Fitting a nanobody to a secretion system protein from Pseudomonas

A surface of strands and loops, where greasy side chains lie among charged ones, poses a mixed chemical problem. A binder has to cover the hydrocarbon while replacing the water it strips from polar groups. Here the surface belonged to a Pseudomonas type II and III secretion system protein, and the binder was a nanobody. All structures and binding outcomes came from computation, and none was measured.

Target sequence: MRWKIALLLLASASAASVQAADLKFSSAVDFTKMEVLLKDDQGANPDLVHLSVALAPAATERARAISLEALGQPLNLSINGQHISTGTVRSELGGELRITMSRSVAKRLLPTLID

Starting nanobody: QVQLVESGGGSVQAGGSLRLSCAASGNTLSTYIVGWFRQAPGKEREGVAALFGGSSYRYYADSVKGRFTVSLDNAKNTVYLQMNSLKPEDTALYYCAAGEPSPIQNTNFKSYIDYWGQGTQVTVSA

Predicted starting complex, target first:
Amino acid sequence: MRWKIALLLLASASAASVQAADLKFSSAVDFTKMEVLLKDDQGANPDLVHLSVALAPAATERARAISLEALGQPLNLSINGQHISTGTVRSELGGELRITMSRSVAKRLLPTLID
Amino acid sequence: QVQLVESGGGSVQAGGSLRLSCAASGNTLSTYIVGWFRQAPGKEREGVAALFGGSSYRYYADSVKGRFTVSLDNAKNTVYLQMNSLKPEDTALYYCAAGEPSPIQNTNFKSYIDYWGQGTQVTVSA
């Protein structure tokens, strides 16, 4: 597991509260295209699920603005009210995204995507 | 630290095929974003094809879909680009590229690339 939890760095006794930025999507409104590969016997990590999305224009601008403001900082991603992941923002986000989650998160999320 | 060494470039007539290879050392590519970029003179480097470690998802630029195939041989730690039905517009310097994935990232993966090869020239004559 190669991800880092920026939360550990925030425990270093600073009085200022530094919260991860939040990026929230509603799939019905925000995604114009969704693809999930549910099984990949040749994948390196069978415990991960990857969701590919195309964003509607308003969602694209929201993702861009939030990611630019949070460059180098933690970002909490939620879809349809469910927490998906926390990760450091490495670049400005655009209108076509690939979202990685644990299989357990995917099990809770996927039914909501077809409603 | 990852080092990437491309091979397989050259000259070919339009309609022909080439297979590029990129051998990696220093770490295994199986969990990385890994793939190919190209740069024609006077143009920006553009993503051509990539695979995302841990999945069978493959990215292809619209201009190469159906003609190019990216693949990874984990045992040889080598990524390939099979280029079929080549066109003069495919003429460019082709770079192997690799980077650590993020839980949320653009499908345009350029900003996630940490390691670059030196490039191999592909020239397609009419």
């Amino acid at each position: 597991m190669r991800w880092k939890i920026a939360l550990l760095l925030l425990a270093s006794a600073s009085a200022a509260s530094v919260q991860a930025a939040d990026l929230k999507f509603s799939s019905a409104v925000d995604f114009t295209k969704m693809e999930v590969l549910l099984k990949d016997d040749q994948g390196a990590n069978p415990d991960l699920v990857h969701l590919s999305v195309a964003l509607a224009p308003a969602a694209t601008e929201r993702a861009r603005a939030i990611s630019l403001e949070a460059l180098g900082q933690p970002l909490n991603l939620s879809i349809n009210g469910q927490h998906i992941s926390t990760g450091t923002v490495r670049s400005e986000l655009g209108g076509e995204l690939r979202i990685t989650m644990s299989r357990s998160v995917a099990k809770r999320l996927l039914p909501t995507l077809i409603d | 630290q990852v080092q990437l060494v491309e091979s397989g470039g050259g000259s070919v007539q339009a309609g022909g095929s080439l297979r590029l290879s990129c051998a990696a050392s220093g770490n295994t590519l199986s969990t990385y974003i890994v793939g190919w970029f190209r740069q024609a003179p006077g143009k920006e480097r553009e993503g051509v094809a990539a695979l995302f470690g841990g999945s069978s998802y493959r990215y292809y630029a619209d201009s190469v879909k159906g003609r190019f195939t990216v693949s990874l041989d984990n045992a040889k730690n080598t990524v390939y680009l099979q280029m079929n039905s080549l066109k003069p517009e495919d003429t460019a310097l082709y770079y192997c590229a690799a980077g650590e994935p993020s839980p949320i990232q653009n499908t345009n993966f350029k900003s996630y690339i940490d390691y670059w090869g030196q490039g191999t020239q592909v020239t397609v004559s009419a």

Residues were numbered sequentially along each chain, without an antibody numbering scheme. The nanobody began with its CDR3 loop along target residues E96 to T100 and its CDR2 loop near target D40, H50 and R98. Every swap was made in the nanobody, and each mutant was built on and compared with the current lead, the best design up to that point.

The first mutant changed G to D at position 53 in CDR2, where glycine had grazed target H50. The swap was predicted to benefit binding and was kept. D53 formed a salt bridge with target R98, and binder G54 gained a backbone hydrogen bond to target A44. Placing a carboxylate beside the arginine probably explained the gain.

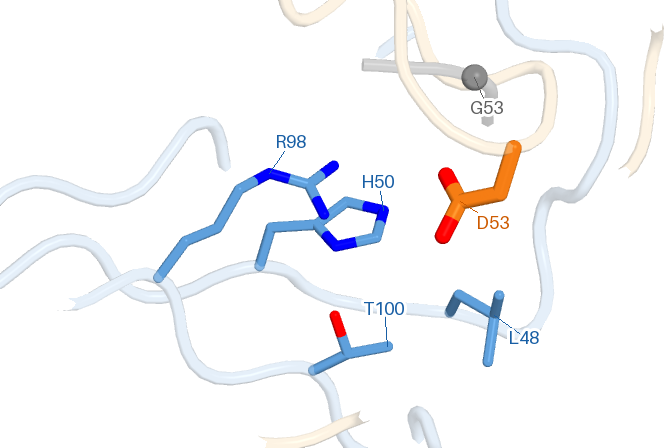
G to D at position 53 near target H50 and R98, with the old side chain gray, the new one orange and target residues blue. In every panel, a dashed line is a polar contact in that particular model; only those that persist from model to model count as bonds in the text.

The next mutant combined G to R at position 54 with N to F at position 106. G54 had bonded to target A44, while N106, in CDR3, had hydrogen-bonded to the backbone of target E92 and G94 and rested on L93. The binder was predicted to become far weaker, and no reliable bound arrangement emerged. Phenylalanine could not have supplied the amide's hydrogen bonds, but either swap might have been responsible.

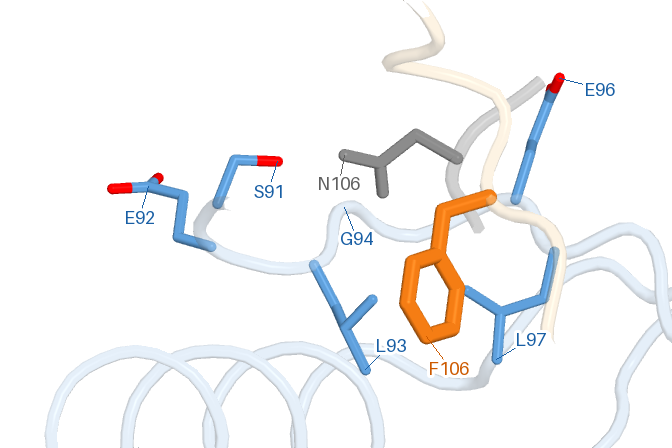
N to F at position 106, with target S91 to G94, E96 and L97.

Y to M at position 57 came with D to N at position 114. Y57 had brushed target R98, and D114, in CDR3, had formed a salt bridge with target R90. Adding these swaps was expected to weaken binding. M57 lay against R98 and N114 lost its hold, although binder E100 took over the bridge to R90. Neither swap could be blamed separately.

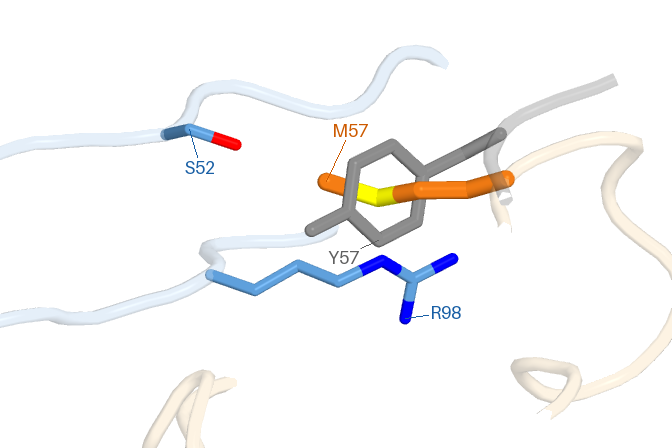
Y to M at position 57, with target S52 and R98.

Another mutant paired T to S at position 107 with D to E at position 114. T107, in CDR3, had shared a backbone hydrogen bond with target E96 and leaned on E96 and L97, while D114 had paired with target R90. The model showed looser binding. The backbone bond and salt bridge survived, but serine traded packing on L97 for a hydrogen bond to its backbone, possibly a poor exchange.

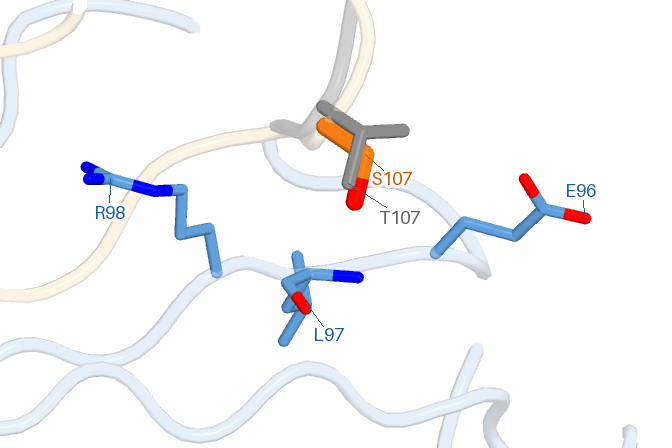
T to S at position 107, with target E96, L97 and R98.

G to E at position 54 was tried with P to Y at position 103. G54 had bonded to target A44, while P103, in CDR3, had covered target S85 and G87 and shared a backbone hydrogen bond with target T100. The mutant was classed as reducing predicted affinity. E54 bonded to target N45 instead, Y103 left G87, and binder F52, D53 and S55 all lost contacts with R98, a plausible source of the decline.

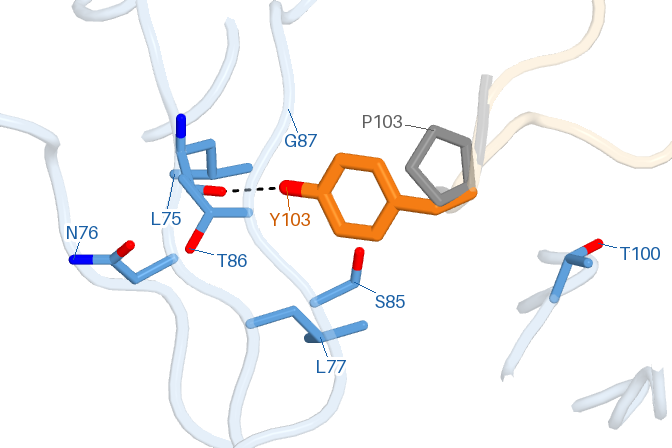
P to Y at position 103, with target L75 to L77, S85 to G87 and T100.

D to V at position 114, on its own, replaced the salt-bridge partner of target R90. For predicted binding, it was inconsequential, and the lead was unchanged. Valine made no lasting contact, but binder E100 paired with R90, apparently compensating. This suggested that losing D114's charge did not by itself explain the earlier methionine and asparagine result.

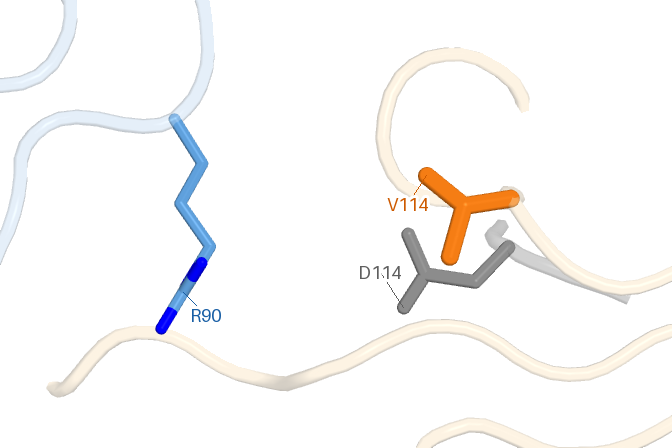
D to V at position 114, with target R90.

I to N at position 33 in CDR1 accompanied F to L at position 52 in CDR2. I33 had made no lasting target contact, and F52 had rested on target R98. The binder became tighter in the prediction, and both swaps were carried forward. N33 stayed clear of the target and L52 still met R98, while binder I104 and T107 gained packing on target I99 and R98, respectively. CDR3 may have seated better, through either swap or both.

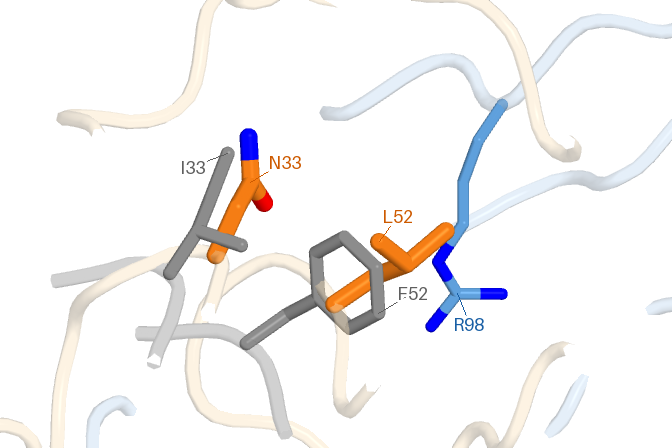
F to L at position 52 and I to N at position 33, with target R98.

S to F at position 30 was combined with S to E at position 55. S30, in CDR1, had skimmed target A44, and S55, in CDR2, had hydrogen-bonded to target R98. These swaps were expected to make binding weaker. F30 found no steady partner, E55 moved to A44, and binder S56 lost its bonds to target D40. The rearrangement of CDR2 perhaps outweighed the new contacts it brought.

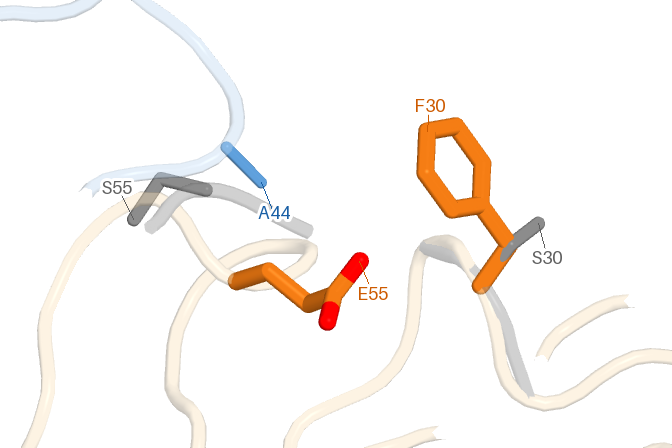
S to E at position 55 and S to F at position 30 near target A44, with the old binder laid onto the new pose.

T to F at position 31 altered a CDR1 residue that had lightly touched target A44 and N45. The prediction showed steady binding, so the swap was not kept. The ring settled on A44, but so small a side chain probably offered little surface to bury.

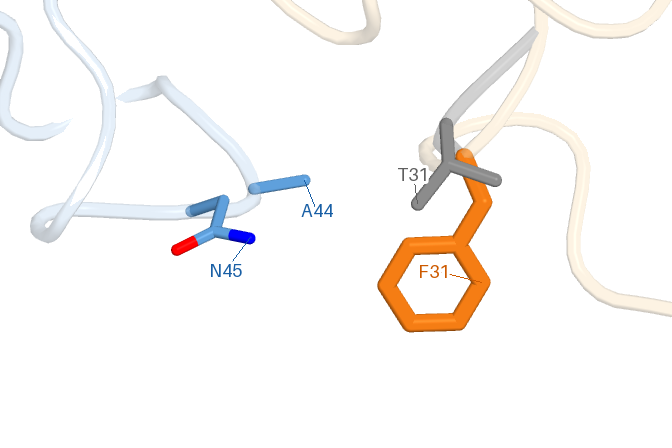
T to F at position 31, with target A44 and N45.

S to R at position 56 replaced a CDR2 serine that had bonded to target D40 through both backbone and side chain. The mutant was classed as sharply reducing predicted affinity. Rather than pairing with D40, arginine reached the backbone of target N45 and lay against L48. It was probably too long for serine's place, despite its complementary charge.

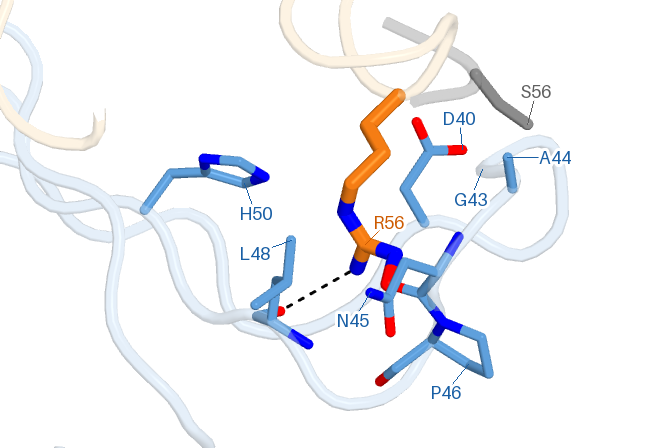
S to R at position 56 near target D40, N45 and L48, with the old binder laid onto the new pose.

S to D at position 30 joined G to E at position 54, both at residues that had touched target A44. The pair had no clear effect on modelled binding and was set aside. D30 made no lasting contact, and E54 hydrogen-bonded to target N45. Binder S56 lost its bonds to target D40, but new contacts from binder D53, S55 and S56 may have compensated. Tolerance of E54 here cast suspicion on Y103 in the earlier pairing.

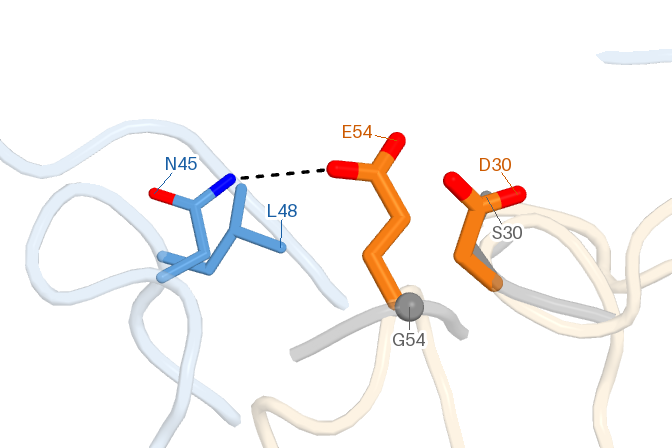
G to E at position 54 and S to D at position 30 near target N45 and L48, with the old binder laid onto the new pose.

S to L at position 56 came with P to S at position 103. S56 had held target D40, and P103 had met target S85, G87 and T100. The binder was predicted to become much weaker. L56 turned to target L37 and H50, binder S55 released R98, and S103 bonded to S85 and T100 but left G87. Bulk at 56 again seemed a likely problem, though losing proline could also have mattered.

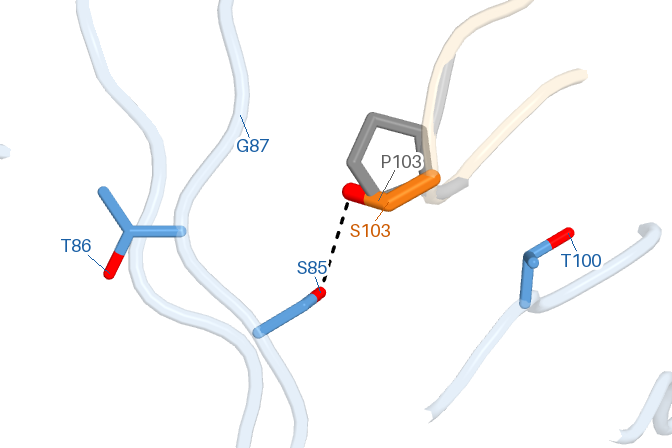
P to S at position 103, with target S85, T86, G87 and T100.

S to G at position 111 changed a CDR3 residue in marginal contact with target S91. Adding it was expected to tighten binding, and it entered the current lead. Glycine remained just as marginal, and binder E100 lost a backbone bond to target R90, so the contacts did not explain the gain.

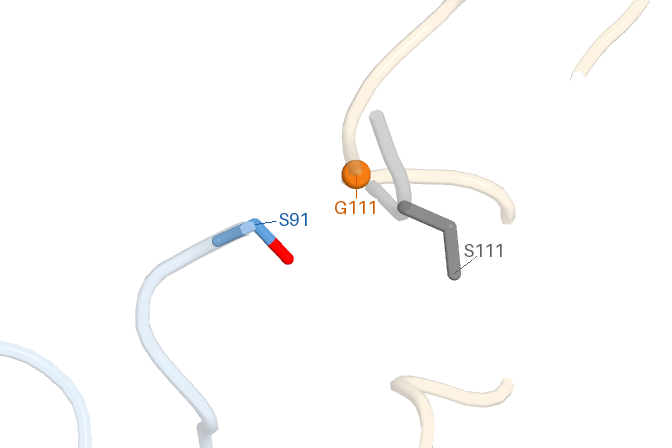
S to G at position 111, with target S91.

S to Y at position 30 was paired with S to A at position 102 in CDR3. S30 had skimmed target A44, and S102 had brushed target T88, R90 and T100. The model showed binding holding steady, and the lead stood. Y30 rested on A44, A102 only grazed T100, and binder Y112 gained contacts with target R90 and S91. As at position 31, a ring on A44 seemed to add little.

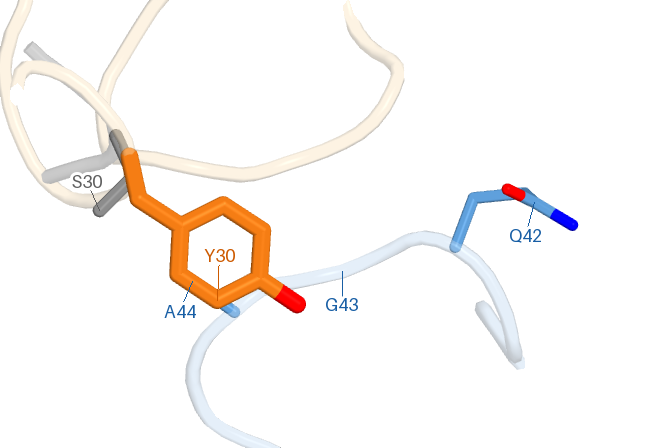
S to Y at position 30, with target Q42, G43 and A44.

Q to N at position 105 shortened a CDR3 residue whose backbone had bonded to that of target R98. The mutant was classed as greatly reducing predicted affinity. That bond persisted, yet binder S55 lost its bond to R98 and S56 its bonds to target D40. Glutamine's extra methylene may have helped position CDR2 indirectly.

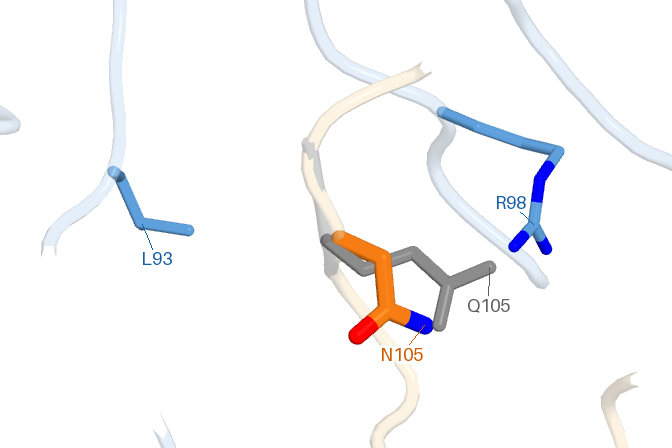
Q to N at position 105, with target L93 and R98.

D to L at position 53 accompanied S to T at position 55. Both old residues had engaged target R98, and D53 had also rested on H50. The pair was predicted to harm binding severely. L53 only brushed H50 and R98, T55 hardly reached target D40, and binder G54 and S56 each lost a hydrogen bond. Removing both polar partners of R98 was the likely cause.

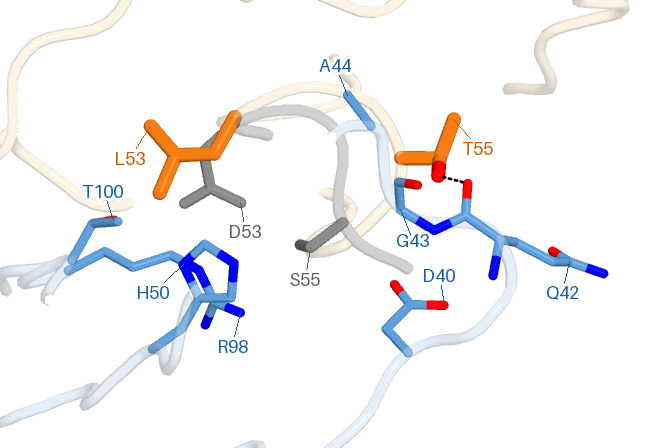
D to L at position 53 and S to T at position 55, with target D40, A44, H50 and R98.

T to A at position 107 came with K to S at position 110, both in CDR3. T107 had hydrogen-bonded to target E96 and lain against E96, L97 and R98, while K110 had grazed target S91. The binder was predicted to become tighter, and both swaps were kept. A107 retained the backbone bond and all that packing, S110 had no steady contact, and binder S55, E100 and S102 gained contacts. The hydroxyl at 107 appeared dispensable, though neither swap could take sole credit.

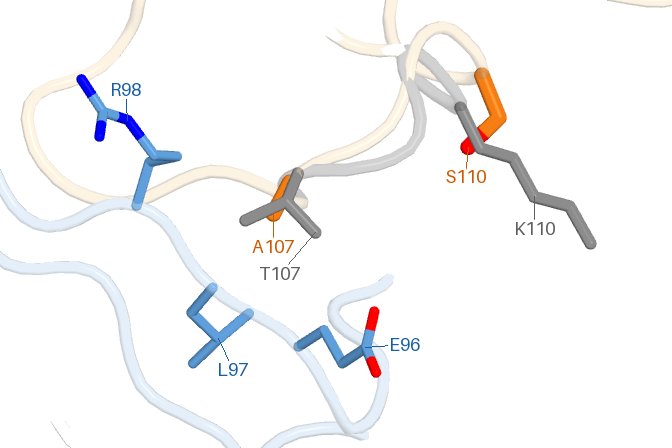
T to A at position 107 and K to S at position 110, with target E96, L97 and R98.

L to Y at position 52 was combined with P to Q at position 103. L52 by now only brushed target R98, while P103 still met target S85, G87 and T100. These swaps were expected to weaken binding greatly. Y52 leaned on R98 as binder A107 lost its packing there, and Q103 left G87. Proline's compact ring may have suited the flat surface at that glycine, although no mutant changed position 103 alone.

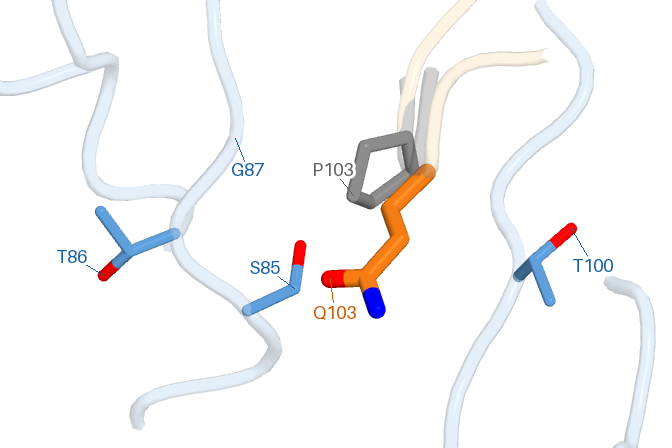
P to Q at position 103, with target S85, T86, G87 and T100.

The best design overall carried N33, L52, D53, A107, S110 and G111. It was predicted to bind far better than the start, with a confidently modelled interface.

Final nanobody: QVQLVESGGGSVQAGGSLRLSCAASGNTLSTYNVGWFRQAPGKEREGVAALLDGSSYRYYADSVKGRFTVSLDNAKNTVYLQMNSLKPEDTALYYCAAGEPSPIQNANFSGYIDYWGQGTQVTVSA

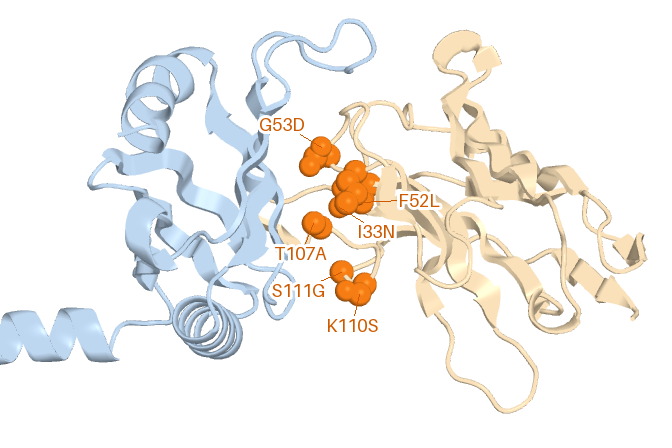
The whole final complex, with the target pale blue, the binder pale orange and side chains that differ from the start as orange spheres.

The predictions favored a CDR3 that paired like a strand, with binder positions 103, 105 and 107 bonding to the backbone of target T100, R98 and E96. They supported proline at 103, glutamine at 105 and a small residue such as alanine at 107. Between these, binder I104 covered target L77, L93, L97 and I99, though it was never varied, and the amide of N106 held the target's E92 to G94 loop. Glycine was preferred to serine at binder position 111, and target R90 could take its acidic partner from binder position 114 or 100.

In CDR2, the predictions favored aspartate at 53 and serine at 55 around target R98, with a small polar residue at 56 beside target D40. They argued against bulk at 56, shortening Q105, or stripping R98 of its polar partners, and they gave no clear reward for aromatic rings in CDR1 against target A44.